A tyrosine sits on a helix of coenzyme PQQ synthesis protein D from Pleurocapsales, its ring able both to touch nonpolar groups and to form hydrogen bonds. This protein, or possibly one domain of it, is our target, and the binder is a nanobody of 119 residues. Every structure and binding outcome here comes from computation, and none from measurement.

The target sequence: MIEENQIHALDYLGLSAGVRLHWSEVRQQHWLLFPEGALALNSTAVAILAQCNGYHSFEAIATALEKQFSDVKESDLQDLLSYMMKRGLLINQAQL

The starting nanobody: QVQLVESGGGLVQAGGSLRLSCAASGSIDSNNTMGWYRQAPGKQRELVATISSGGSINYADSVKGRFTISRDNAKNTVYLQMNSLKPEDTAVYYCRHESYHPYFMALYWGQGTQVTVSS

In silico complex, binder last:
Amino acid sequence: MIEENQIHALDYLGLSAGVRLHWSEVRQQHWLLFPEGALALNSTAVAILAQCNGYHSFEAIATALEKQFSDVKESDLQDLLSYMMKRGLLINQAQL
Amino acid sequence: QVQLVESGGGLVQAGGSLRLSCAASGSIDSNNTMGWYRQAPGKQRELVATISSGGSINYADSVKGRFTISRDNAKNTVYLQMNSLKPEDTAVYYCRHESYHPYFMALYWGQGTQVTVSS
């Protein structure tokens, strides 16, 4: 069942406290950093997470990425963001 | 999140043995690689050994034949049996957990356990 775990079009997602995007010049790699570890991000993930600042709806993010990346599907966006919410790396700002 | 707890470090005479353990807990994806890295004073952290959830193993040349990595998937625990220890093996040993997803690779580190080999 995916519907109960789906991010809704008007959800506003932001990074949790202590989680930040970081570009490493030495490693030539974007990271999402948090106390327990890090994610080594590809360019698509960076573009998605850079939009997760609490001021863009999921619908707006999906629309913007569709224009920027022709092969990114809404289901891929759902999978990534849902995974990160389950891990506590993203929060829904409207539900604080 | 994944939390890693190392144990088994200590002081040992050259030629001796130690067994390190690293228990992983939390949100653990079934397809992962665990391993050991070490950092001696004044040196960069270096790979020691890795083992995938499917059983693929790699060793650094400096430890081949002396160290054996193994894992218990049911306990999410990785072990490093270290035999014929040398003073050059003195370092903080860190457990590392990696999992792979279409858009990122997730990396977690333990706090480290000290291994000191006296001559």

Residues are numbered sequentially along each chain, without an antibody numbering scheme. The tyrosine is the target's Tyr83, and the site around it includes helices and strands. The nanobody's CDR3 loop lies along one strand, with the backbones of binder residues 103, 105 and 107 hydrogen bonded to those of target Asn42, Ala40 and Ala38. Its CDR1 loop reaches target Tyr83 and Arg87. Each mutant is made from the working design, meaning the best so far, and compared with it.

The first mutant has threonine in place of Tyr103, and the modeled complex suggests tighter binding. Threonine keeps the backbone bond to target Asn42 and the contacts with Thr44 and Asp76, trading Leu80 for Ala45. Elsewhere, binder His101 gains a hydrogen bond to target Asp79 and binder Tyr108 gains one to Tyr83, while binder Asp29 and Pro102 lose theirs to Tyr83 and Asn42. A smaller side chain may let the loop settle differently. This becomes the working design.

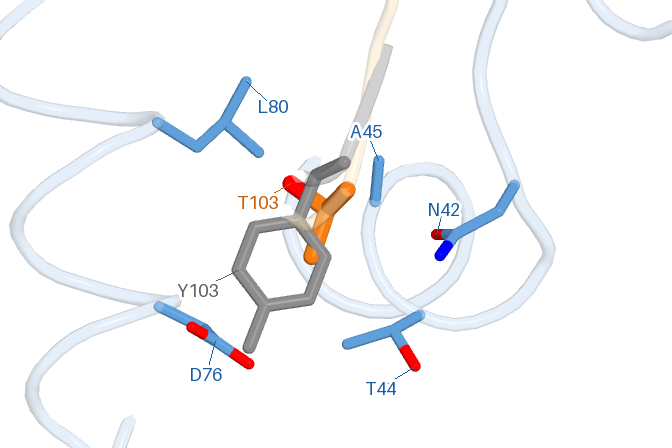
Threonine in place of Tyr103 near target Asn42, Thr44, Ala45, Asp76 and Leu80, with the old side chain gray, the new one orange and target residues blue. These views use one predicted model apiece and draw its polar contacts as dashes; the discussion ignores those that don't recur across predictions.

With tyrosine in place of Asp29, in CDR1, the binder is predicted to fall far short of the working design. The aspartate forms a salt bridge with target Arg87, and the mutant has no reliable placement on the target. Losing the charge or adding a bulky ring could be responsible.

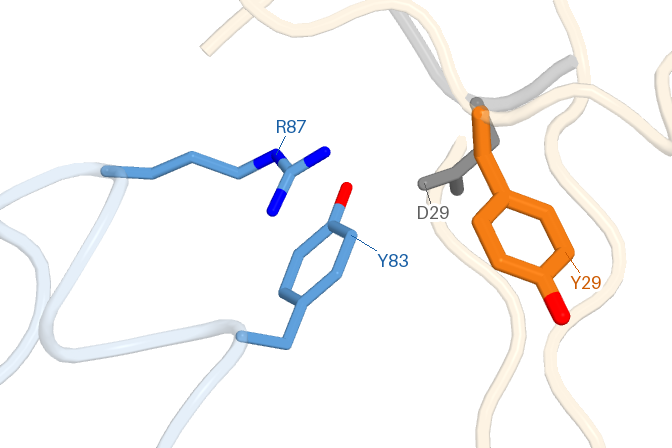
Tyrosine in place of Asp29, overlaid on the earlier pose, near target Tyr83 and Arg87.

The mutant with threonine in place of Asp29 and proline in place of Thr103 is a much weaker binder by prediction. The model cannot settle on a complex. Threonine cannot make the salt bridge to target Arg87, and proline lacks the amide hydrogen for donating a backbone bond to target Asn42. Either could explain the loss.

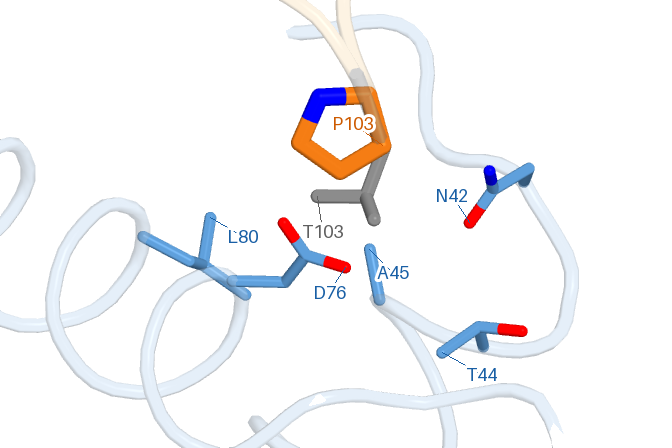
Proline in place of Thr103, near target Asn42, Thr44, Ala45, Asp76 and Leu80.

For alanine in place of Thr103, the computed verdict is a severely impaired binder. Its position on the target is uncertain. Alanine can still make backbone bonds, so the likely lesson is that this position also needs enough side chain to reach target Thr44 and Asp76.

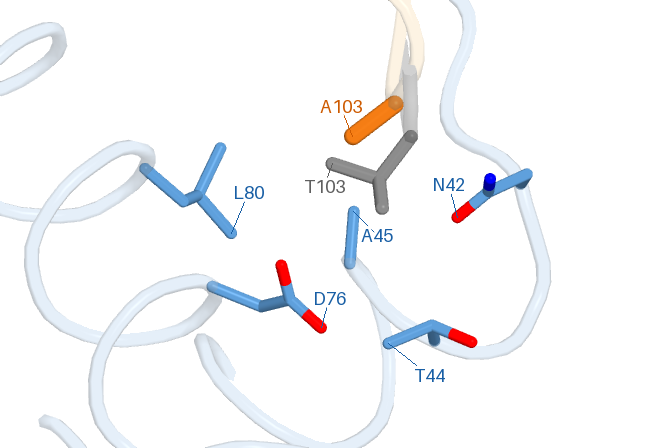
Alanine in place of Thr103, near target Asn42, Thr44, Ala45, Asp76 and Leu80.

Modeling suggests that methionine in place of Phe104, together with isoleucine in place of Met105, greatly loosens binding. No dependable complex emerges. In the working design, Phe104 rests among target Leu39, Leu41, Leu80 and Tyr83, and Met105 lies against Ala40. A flexible methionine may fill that hydrophobic patch less well than a flat ring, though the two edits cannot be separated.

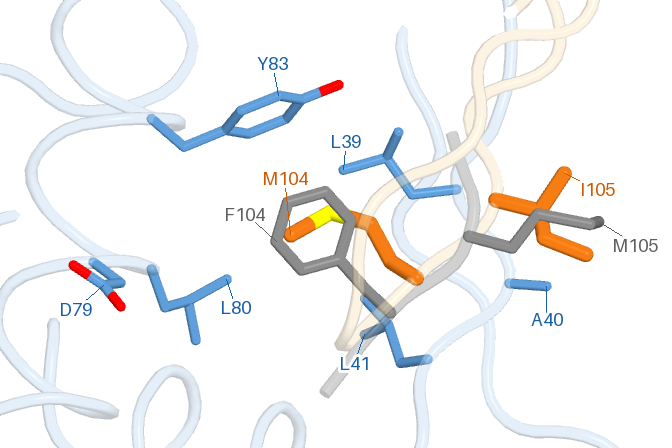
Methionine in place of Phe104 and isoleucine in place of Met105, near target Leu39, Ala40, Leu41, Asp79, Leu80 and Tyr83.

With glycine in place of Ala106, the binder is expected to perform far below the working design. The alanine's methyl group touches target Tyr83, and without it the docking is unresolved. Glycine also frees the backbone, which may unsettle the stretch that pairs with the target strand.

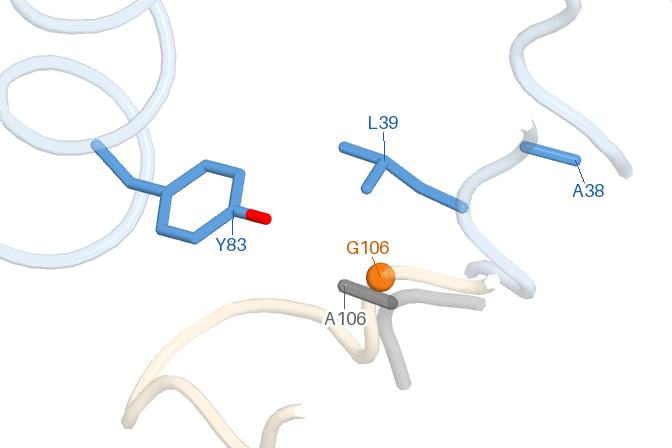
Glycine in place of Ala106, overlaid on the earlier pose, near target Ala38, Leu39 and Tyr83.

The mutant with lysine in place of Leu107 is predicted to be a far weaker binder. The leucine leans on target Trp31 while its backbone bonds to Ala38, whereas the mutant finds no convincing fit. The tryptophan ring probably suits a compact hydrocarbon neighbor better than a long, charged one.

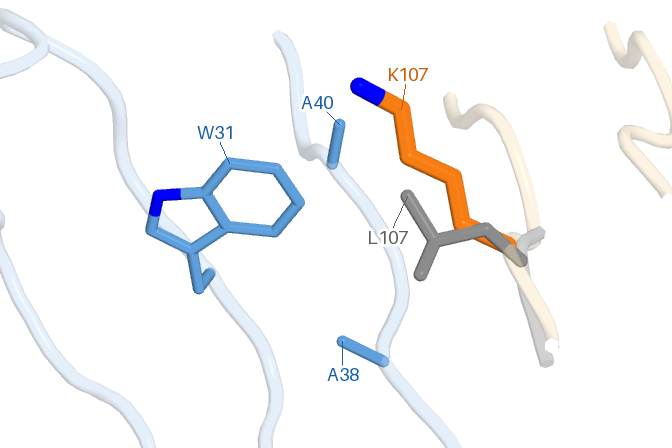
Lysine in place of Leu107, near target Trp31, Ala38 and Ala40.

Valine in place of Thr103, with leucine in place of Phe104, earns a predicted verdict of badly impaired binding. There is no trustworthy complex to inspect. Valine keeps threonine's shape but drops its hydroxyl, while leucine removes the ring facing target Leu39, Leu41, Leu80 and Tyr83. Suspicion again falls on losing that ring, but neither edit is isolated.

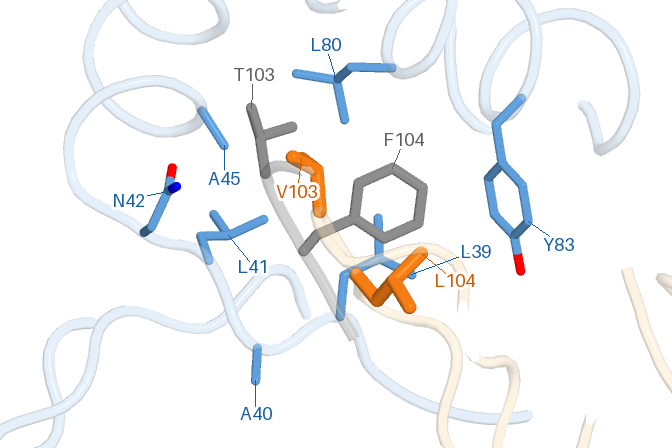
Valine in place of Thr103 and leucine in place of Phe104, overlaid on the earlier pose, near target Leu39, Ala40, Leu41, Asn42, Ala45, Leu80 and Tyr83.

The modeled complex suggests that leucine in place of both Thr103 and Tyr108 tightens binding. Leu103 keeps the backbone bond to target Asn42 and touches Thr44 and Asp76, though not Ala45. Leu108 stays against target Phe34 and reaches Arg87, giving up Glu36, Gly37 and the hydrogen bond to Tyr83.

The binder's framework contacts shift too: Val2 gains a backbone bond to target Arg87 and Trp109 gains one to Glu36, while binder Gln1 leaves Glu36 and Ser27 leaves Arg87. The smaller residue at 108 may let the strand pairing extend, but the credit belongs to the pair. Both edits enter the working design.

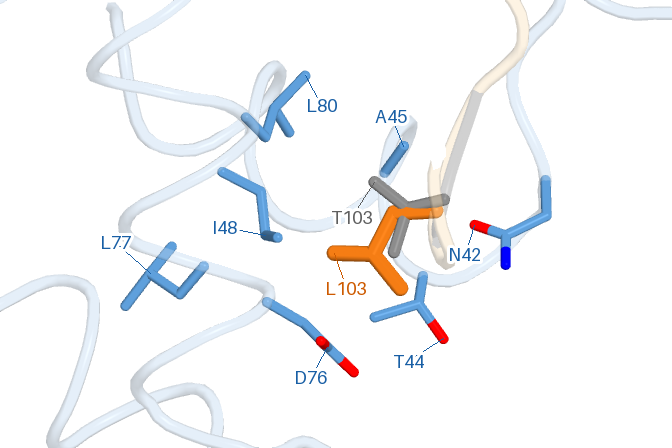
Leucine in place of Thr103, near target Asn42, Thr44, Ala45, Ile48, Asp76, Leu77 and Leu80.

With isoleucine in place of Leu108, the binder is predicted to outperform the working design. It touches the same target residues, Phe34 and Arg87, so the contacts do not explain the gain. Isoleucine branches close to the backbone and favors extended strands, which may help here. The edit is carried forward.

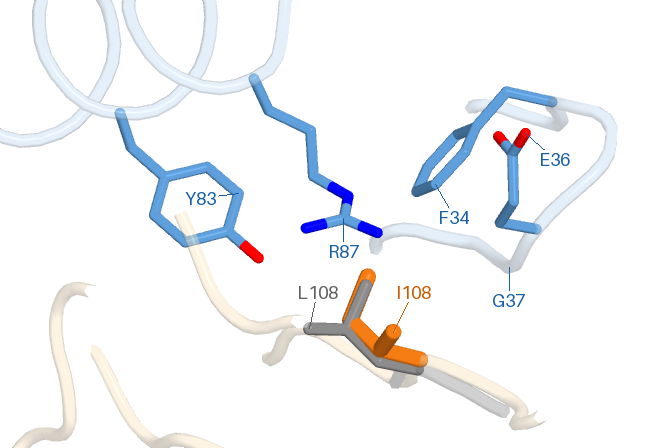
Isoleucine in place of Leu108, near target Phe34, Glu36, Gly37, Tyr83 and Arg87.

The mutant with proline in place of Leu103 is computed to be a much weaker binder. In the working design, the leucine now reaches target Leu80 as well as Asn42, Thr44 and Asp76; with proline, no clear binding arrangement appears. This time proline is the only edit, supporting the idea that its ring disrupts backbone pairing with Asn42.

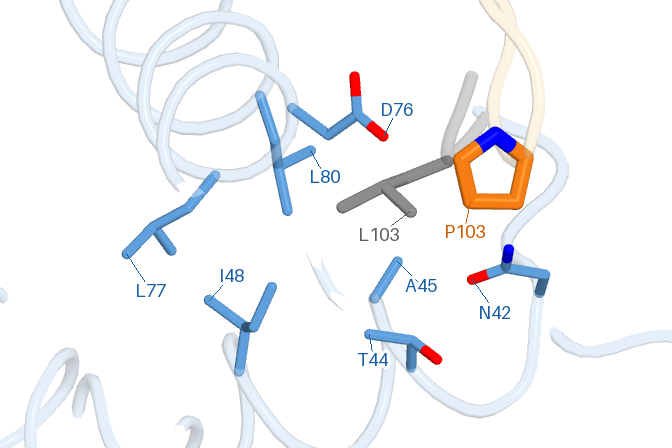
Proline in place of Leu103, overlaid on the earlier pose, near target Asn42, Thr44, Ala45, Ile48, Asp76, Leu77 and Leu80.

For isoleucine in place of Leu107, the predicted verdict is a roughly equivalent binder. The contact with target Trp31 and the backbone bond to Ala38 both persist. Taken with the lysine mutant, this suggests that hydrophobic character matters more here than exact branching. Leu107 stays.

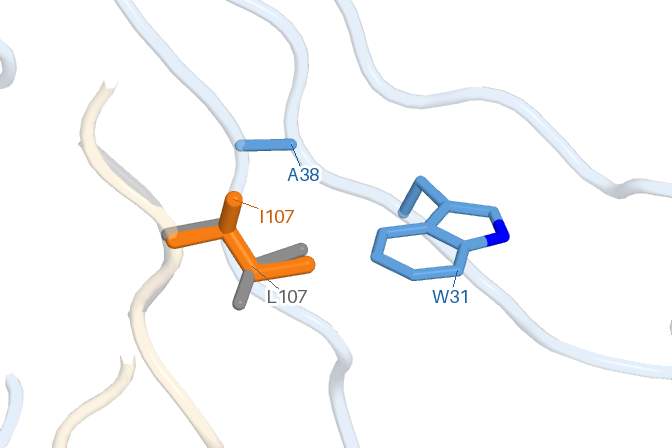
Isoleucine in place of Leu107, near target Trp31 and Ala38.

The model suggests that glycine in place of His101 loosens binding. The histidine hydrogen bonds to target Asp79 and lies against Tyr83, whereas glycine only grazes Asp79. Binder Phe104 also loses touch with target Leu41, so the histidine may both grip the helix and steady the loop.

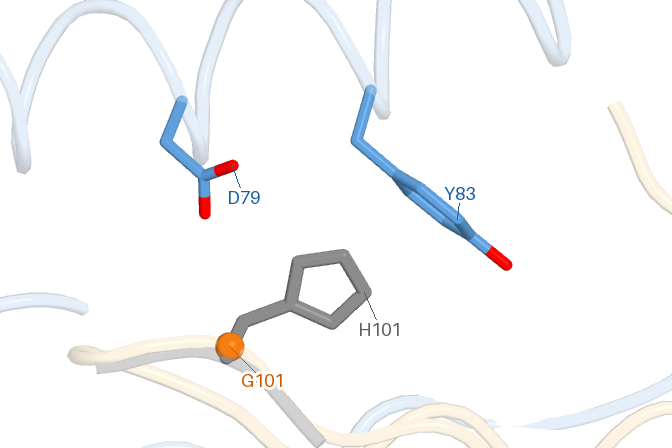
Glycine in place of His101, near target Asp79 and Tyr83.

With glycine in place of Ala106 and aspartate in place of Leu107, the binder is expected to trail the working design by a wide margin. It cannot be placed with any assurance. The edits remove the methyl beside target Tyr83 and put a charge where leucine meets Trp31. Since the glycine alone was very damaging earlier, this says little about aspartate itself.

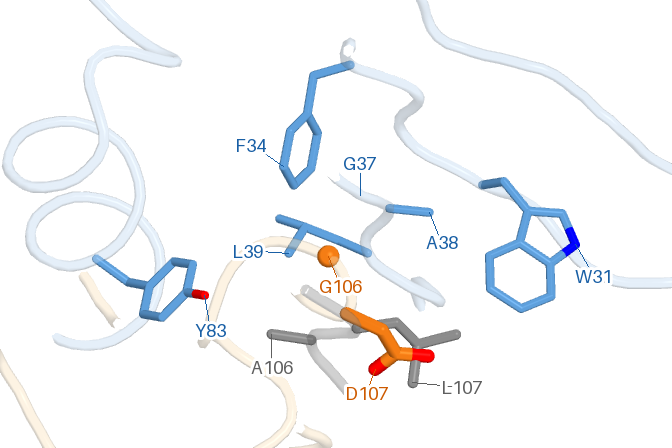
Glycine in place of Ala106 and aspartate in place of Leu107, overlaid on the earlier pose, near target Trp31, Phe34, Gly37, Ala38, Leu39 and Tyr83.

The mutant with leucine in place of Met105 is predicted to bind about as well as the working design. It keeps the backbone bond to target Ala40 but no longer nestles against that residue, suggesting that the backbone does most of the work here. Met105 is retained.

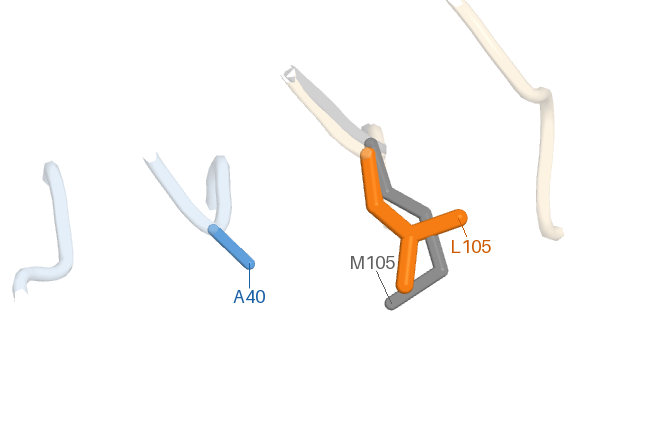
Leucine in place of Met105, near target Ala40.

For leucine in place of Ser99 and threonine in place of Leu103, the computed verdict is a heavily impaired binder. Leu99 reaches target Tyr83, where serine had no steady contact. Thr103 keeps its backbone bond to target Asn42 but loses Thr44 and Leu80. Binder Pro102 gains a backbone bond to Asn42 but leaves Asp76, while binder His101 slips off Tyr83 and Phe104 off Leu41. Threonine served well earlier, so Leu99 may be crowding the loop, though this is not tested alone.

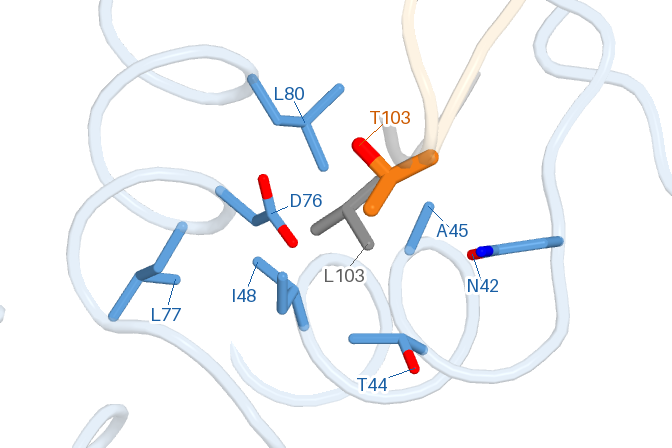
Threonine in place of Leu103, near target Asn42, Thr44, Ala45, Ile48, Asp76, Leu77 and Leu80.

The modeled complex suggests that asparagine in place of Leu103, with tryptophan in place of Ala106, loosens binding greatly. Asn103 adds hydrogen bonds to target Asn42 and Asp76 but loses Leu80, and Trp106 spreads over target Phe34, Leu39, Tyr83 and Arg87. Binder Ser27 and Asp29 regain bonds to Arg87 and Tyr83, while Gln1 and Val2 lose their hold around Arg87. Extra contacts need not mean a better fit: the large ring may displace the binder, or the polar amide may suit its surroundings poorly.

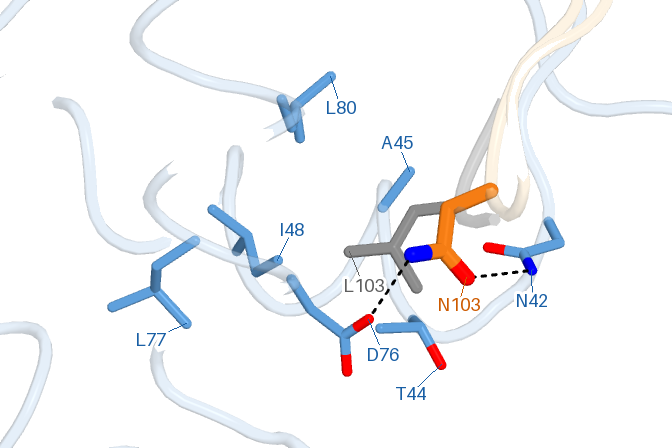
Asparagine in place of Leu103, near target Asn42, Thr44, Ala45, Ile48, Asp76, Leu77 and Leu80.

The best design overall has leucine in place of the original Tyr103 and isoleucine in place of Tyr108. It is predicted to bind far better than the starting nanobody, with a confidently modeled interface.

Its sequence: QVQLVESGGGLVQAGGSLRLSCAASGSIDSNNTMGWYRQAPGKQRELVATISSGGSINYADSVKGRFTISRDNAKNTVYLQMNSLKPEDTAVYYCRHESYHPLFMALIWGQGTQVTVSS

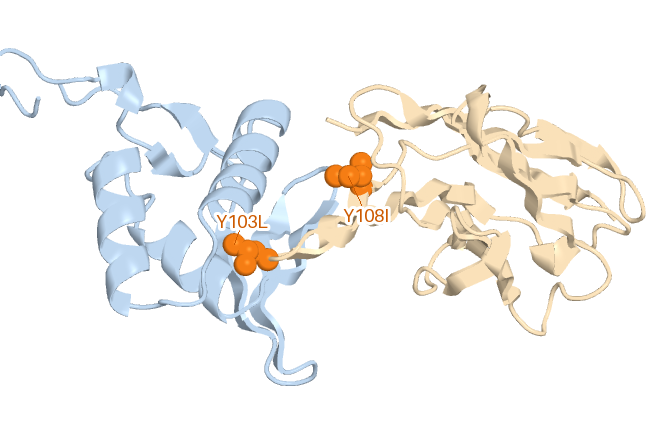
The final complex, with the target pale blue, the binder pale orange and the side chains that differ from the start as orange spheres.

For this target, the predictions favor an extended CDR3 whose backbone pairs with target Asn42, Ala40 and Ala38 through binder positions 103, 105 and 107, continuing to Glu36 through Trp109. The binder's first residues meet target Lys86 and Arg87.

Among side chains, they favor histidine at 101 for target Asp79 and Tyr83, a medium-sized residue such as leucine at 103, and alanine at 106 against Tyr83. Phenylalanine at 104 looks worth keeping among target Leu39, Leu41, Leu80 and Tyr83, although it was only changed in pairs. Position 105 accepts methionine or leucine, 107 takes leucine or isoleucine beside target Trp31, and 108 does best with isoleucine against target Phe34 and Arg87.

The predictions argue against proline or alanine at 103, glycine at 101 or 106, lysine at 107 and tyrosine in place of Asp29. They also suggest, less firmly, avoiding added bulk at 99 or 106, where it could crowd the target's Tyr83.